# Mutating a nanobody against a bacterial TfoX/Sxy family protein

Target, a TfoX/Sxy family protein or one domain of it: MPYNEALAEKVRRALAGTEGLTEKKMFGGVAFLVDGAMCVGVDKDDLIVRCAKEETDALLAQEGVREFDLYGGRPMKGWLLLGPEATGTAAGFTAWIDFARGQALRPQKSAGRRPKTP

Starting nanobody, numbered sequentially along the chain: QVQLVESGGGLVQAGGSLRLSCAASESISNFYAMGWFRQAPGPEREFVATIYISDGETYYRNSVKGRFTISRDNAKNTVYLQMNNMKPEDTAVYYCAALRLSANGVGFFDEYWGQGTQVTVSS

Computed backbone of the complex, before any changes:
Amino acid sequence: MPYNEALAEKVRRALAGTEGLTEKKMFGGVAFLVDGAMCVGVDKDDLIVRCAKEETDALLAQEGVREFDLYGGRPMKGWLLLGPEATGTAAGFTAWIDFARGQALRPQKSAGRRPKTP
Amino acid sequence: QVQLVESGGGLVQAGGSLRLSCAASESISNFYAMGWFRQAPGPEREFVATIYISDGETYYRNSVKGRFTISRDNAKNTVYLQMNNMKPEDTAVYYCAALRLSANGVGFFDEYWGQGTQVTVSS
């Protein structure tokens, strides 16, 4: 399924200047990554973002936030699908882009930046 | 490198059956999911069927439910698509796909595709 190219361009502009930003093709859509970490995906008219697995159910209660599934299968905890009700206003779009950038910019804690000296 | 090799395509009469195979170059237990997509003349590749490798749960495009069955054989590193009661609209190039979760959980999926196998259903 083709993705909304205007929406993808809007995301691209909103993320412009983010260090380490790359784009990757995905199943008829596009993903924007920051240093290899998923930031925002665009599939049709929806955005795909990550969240903490334990926050998934609470975030799903927000308007326009739906379960993300791959291939129309089972929902995936830690991933959200954001429809036009969530992202169709400037305020909503900006808020979700900021949320997604924050998720992608956090370093993976298990990788540690300071090695432990015995 | 992960390689996926499809086989089993060909010509079949309407109402007939074919079985597609997708052999992976490594253990399929390393994947999160495997599935089948197809591309008829036109711009879009469409979802057909998915199997989640860890528990064997399956999902299907509505137009193929009850006619197609996806399955796996972990020992042979192979996923199958049994296609029964085939219709002319099933004519397409069928692609096997496999998805692996990124190693550290912060990236997207790594996806691997086969080269495709032609399936033609004559009336």

Every structure and binding effect described here is a computational prediction, not a measurement.

## 1. A33->V and F108->W

Predicted effect on affinity, A33->V with F108->W: beneficial. In CDR3, F108 lies against target M26, M38 and W79. The larger tryptophan keeps these and also reaches target F68 and L70, plausibly filling the hydrophobic patch better. In CDR1, V33 grazes target L70, where alanine made no lasting contact. Either mutation could supply the gain, and both enter the working design.

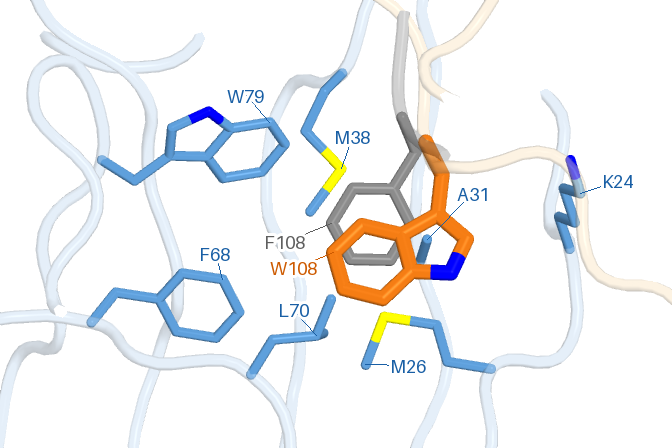
F108->W among target M26, M38, F68, L70 and W79, with the old side chain gray, the new one orange and target residues blue. Only one of the repeated predictions is pictured each time, with dashes for its possible hydrogen bonds; the text counts only contacts that most of the models share.

## 2. L99->W and G107->F

The predicted binding call for L99->W with G107->F is essentially no change. Both sit in CDR3. W99 meets target L70 and Y71, as leucine does. G107 only skims the surface around target A37 and M38, whereas F107 rests on target Q108. The binder shifts, losing several contacts, including that of its T50 with target Y71. Gains and losses may cancel, and the working design stays.

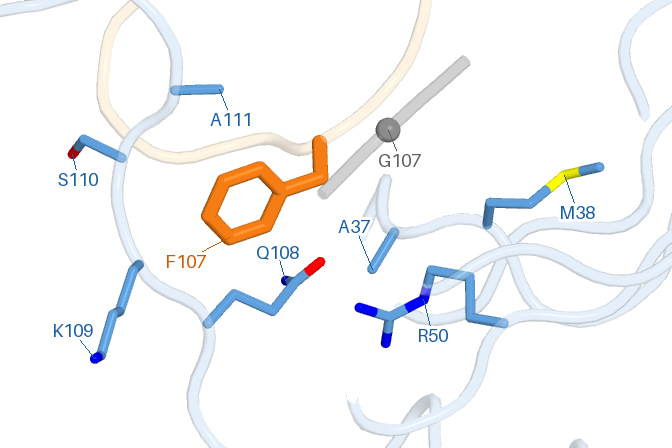
G107->F with target A37, M38, R50 and Q108.

## 3. V33->P and Y59->E

Variant V33->P with Y59->E, modeled against the target: a large loss in affinity. No reliable complex emerges, so explanations rest on the old contacts. Y59 in CDR2 covers target G73 and R74. Glutamate could pair with arginine but lacks a flat face to lay over glycine, while proline at 33 may distort CDR1. Neither is kept.

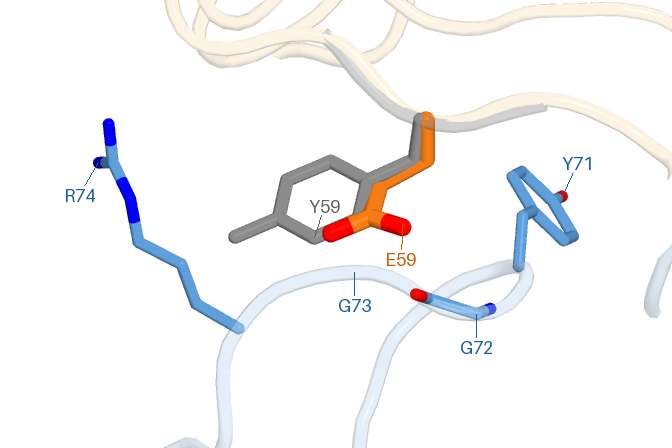
Y59->E, laid onto the earlier pose, near target G72, G73 and R74.

## 4. L99->P and V106->G

The modeled complex suggests that L99->P with V106->G, versus the working design, loosens binding. P99 still touches target L70 and Y71. In CDR3, V106 leans on target A37 and R50 and forms a backbone hydrogen bond with target M38. G106 holds none of these, perhaps because glycine leaves the loop too flexible. The binder also shifts, and its W108 loses target F68. The variant is dropped.

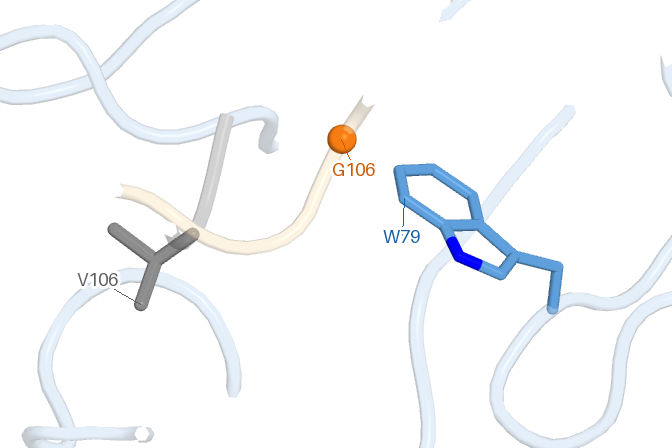
V106->G near target W79, with the old binder laid onto the new pose.

## 5. Y32->M and Y59->R

The binder with Y32->M and Y59->R is expected to bind far less avidly than the working design. Its position on the target cannot be modeled with confidence. The mutations remove two rings, Y32 of CDR1 from target L70 and Y59 from target G73 and R74. Arginine at 59 might also repel target R74. Both tyrosines stay for now.

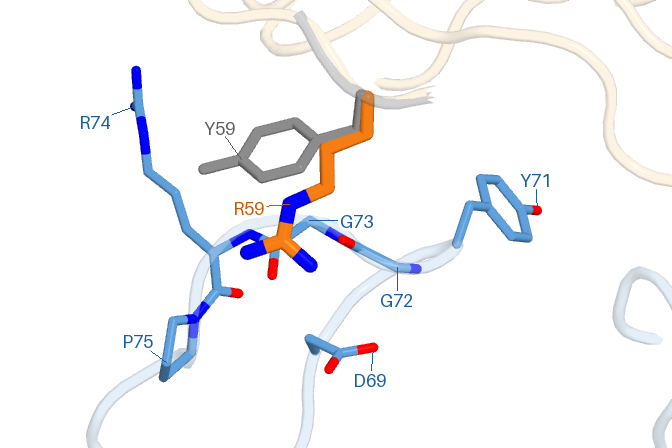
Y59->R, laid onto the earlier pose, beside target G73 and R74.

## 6. Y59->F and L101->R

The predicted effect of Y59->F with L101->R on binding, judged against the working design, is an improvement. F59 covers target G73 and R74 just as tyrosine does, so the hydroxyl appears dispensable. Position 101 in CDR3 has no stable target contact with either side chain, and framework F37 loses touch with target F27. The contacts do not explain the gain. Both mutations carry forward.

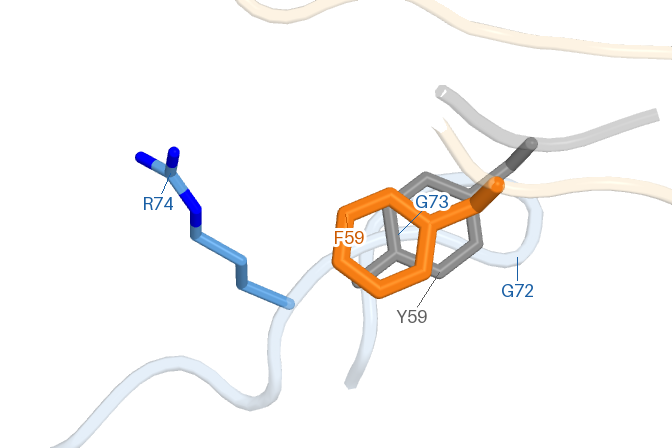
Y59->F with target G72, G73 and R74.

## 7. E57->N and E111->T

Predicted effect on affinity, E57->N with E111->T: strongly detrimental. E57 in CDR2 forms a salt bridge with target R74, which neutral asparagine hardly reaches. E111 in CDR3 contacts target M26 and F27 and hydrogen-bonds to the F27 backbone; the shorter threonine keeps only nonpolar contact with F27. Binder F59 also slips from target R74 toward G72. The lost polar interactions probably matter, and both glutamates remain.

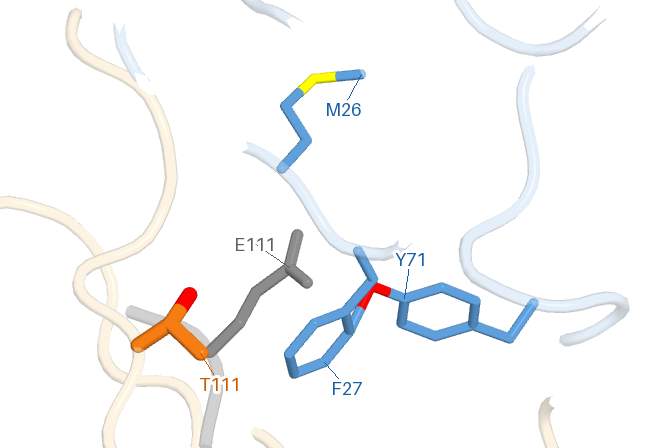
E111->T with target M26, F27 and Y71.

## 8. F59->Q and N104->Q

The predicted binding call for F59->Q with N104->Q is a large loss. There is no dependable bound structure to inspect. Glutamine at 59 takes the ring away from target G73 and R74. N104 in CDR3 hydrogen-bonds to the backbone of target G36, and an extra methylene could misplace its amide. The working design is unchanged.

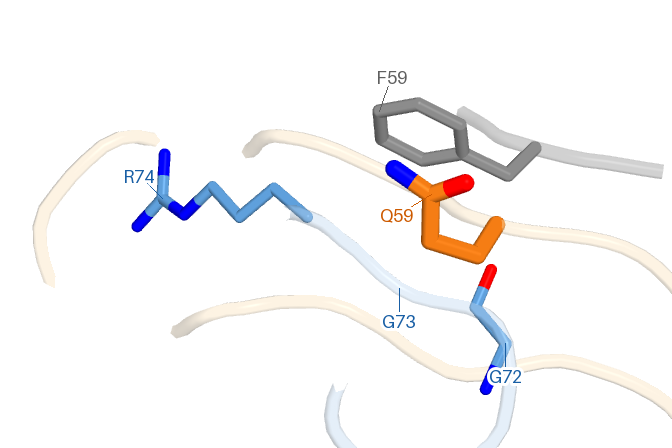
F59->Q beside target G72, G73 and R74.

## 9. F59->T and W108->T

Variant F59->T with W108->T, modeled against the target: a steep fall in affinity. T59 retains target G73 but loses R74. W108 spans target M26, A31, M38, F68, L70 and W79, of which T108 reaches only M26. The binder moves, and its N104 loses the hydrogen bond to target G36. Threonine seems too small to replace these rings, and the variant is discarded.

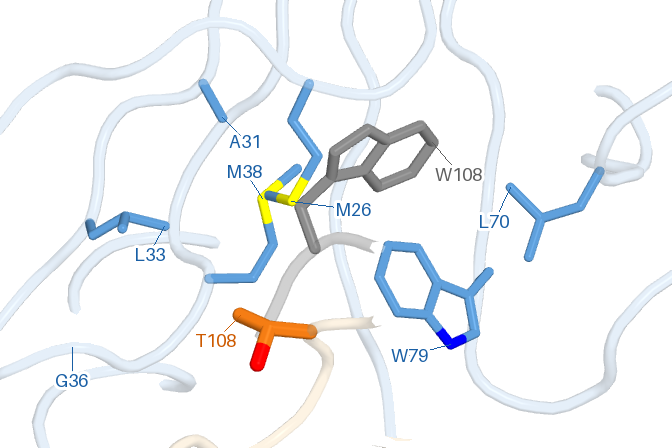
W108->T amid target M26, A31, M38, L70 and W79.

## 10. Y52->E and D110->S

The modeled result for Y52->E with D110->S, versus the working design, is much looser binding. The complex itself is uncertain. Y52 in CDR2 lies against target G73 and R74 and hydrogen-bonds to the R74 backbone. Glutamate would add a negative charge beside binder D55 and E57, which already engage that arginine. In CDR3, serine cannot form the salt bridge that D110 makes with target K24. Neither mutation is adopted.

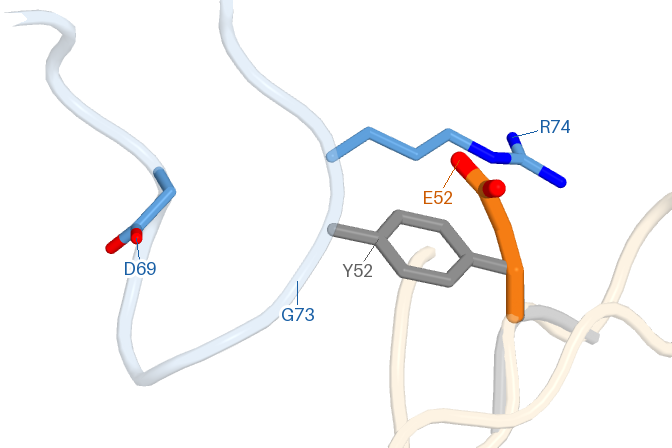
Y52->E, laid onto the earlier pose, near target D69, G73 and R74.

## 11. F59->L and G107->E

The binder with F59->L and G107->E is predicted to bind far less avidly than the working design. No convincing binding mode appears. Leucine is hydrophobic but offers no flat face to target G73 and R74. Glutamate at 107 would bring a charge close to nonpolar target L33, A37 and M38. Either could be responsible, and both are set aside.

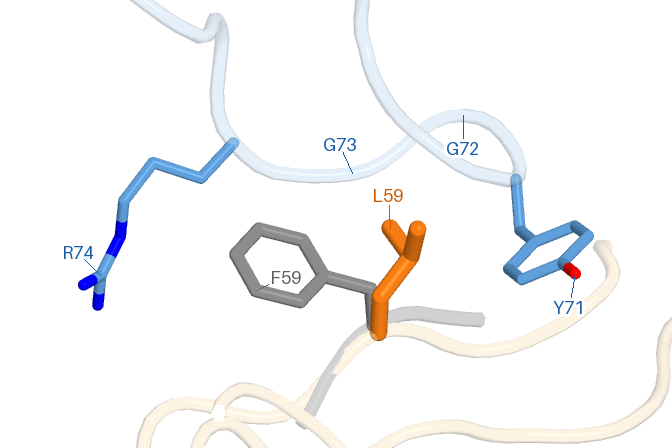
F59->L with target Y71, G72, G73 and R74.

## 12. D55->Y and W108->F

The predicted effect of D55->Y with W108->F, judged against the working design, is a reduction in binding. The nanobody docks differently. In CDR2, Y55 trades the salt bridge with target R74 for a hydrogen bond to target E67 and contact with L70. F108 keeps target M26 and A31 and adds L33, but loses M38, F68, L70 and W79. The new contacts apparently fail to compensate, so D55 and W108 stay.

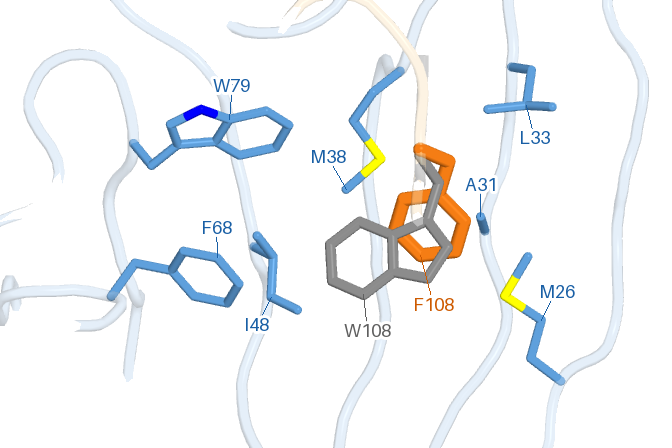
W108->F among target M26, A31, L33, M38, F68 and W79.

## 13. T50->D and G107->N

Predicted effect on affinity, T50->D with G107->N: severely detrimental. The binder has no well-defined placement. T50 in CDR2 lightly touches target Y71 and G73, where aspartate might bury an unpaired charge. Asparagine at 107 puts a polar group near a largely nonpolar target surface. Size alone is a doubtful explanation, since variant 2 accommodates phenylalanine there with a shift. The working design stands.

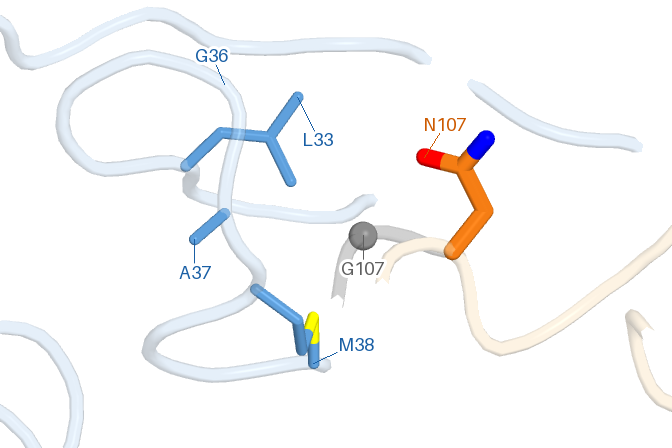
G107->N beside target L33, G36, A37 and M38.

## 14. L99->A and A103->P

The predicted binding call for L99->A with A103->P is a large gain. A99 keeps target Y71 and gives up L70. Binder V33 now settles against both, and framework F37 regains target F27. Alanine may let its neighbors close in, although tryptophan at 99 is tolerated in variant 2. Position 103 has no lasting target contact before or after, but proline could stiffen CDR3. Their contributions cannot be separated, and both join the working design.

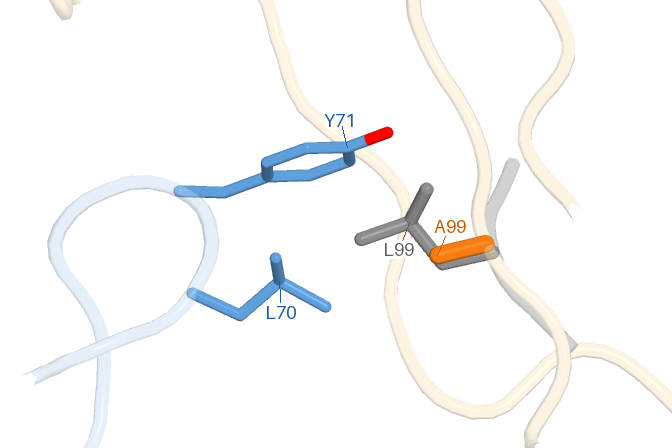
L99->A with target L70 and Y71.

## 15. T50->L and F109->Q

Variant T50->L with F109->Q, modeled against the target: a large loss in affinity. No trustworthy complex results. In the working design, T50 now rests on target Y71 and hydrogen-bonds to its backbone, and leucine has no hydroxyl to offer. F109 in CDR3 nestles against target L70, M76 and W79, a nonpolar site likely to suit glutamine poorly. Neither mutation is kept.

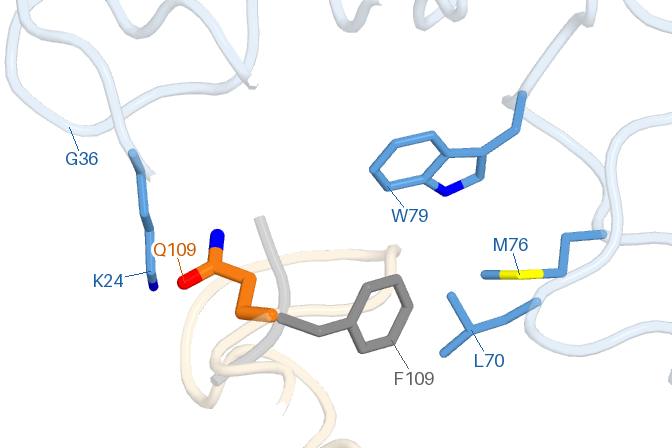
F109->Q, laid onto the earlier pose, near target K24, L70, M76 and W79.

## What the predictions favor

The best design is variant 14, which carries A33->V, Y59->F, L99->A, L101->R, A103->P and F108->W. It has a confidently modeled interface and is predicted to bind far better than the starting nanobody.

Final sequence: QVQLVESGGGLVQAGGSLRLSCAASESISNFYVMGWFRQAPGPEREFVATIYISDGETFYRNSVKGRFTISRDNAKNTVYLQMNNMKPEDTAVYYCAAARRSPNGVGWFDEYWGQGTQVTVSS

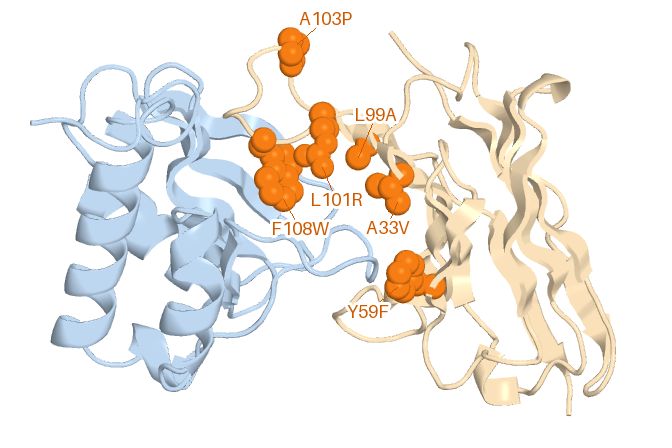
The final complex, with the target pale blue, the binder pale orange and side chains that differ from the start as orange spheres.

All mutations come in pairs, so preferences at single positions are inferences. The predictions favor large aromatics on the target's hydrophobic patch, with binder W108 spanning target M26, M38, F68, L70 and W79, and binder F109 against target L70, M76 and W79. Beside them, binder V106 makes a backbone hydrogen bond with target M38.

Around target G73 and R74, they favor rings and acids: binder Y52, phenylalanine or tyrosine at 59, and salt bridges from D55 and E57. Binder D110 pairs with target K24, and E111 hydrogen-bonds to target F27 and Y71. Target Y71 is also surrounded by compact binder residues V33, T50 and A99, and by framework F37 and F47. Binder R101 and P103 belong to the best design without steadily touching the target.

The changes to avoid are those found in variants predicted to bind worse: a nonaromatic residue at 59, a smaller one at 108, glycine at 106, polar replacements at 107 or 109, aspartate or leucine at 50, and removal of Y52 or the acidic residues at 55, 57, 110 and 111.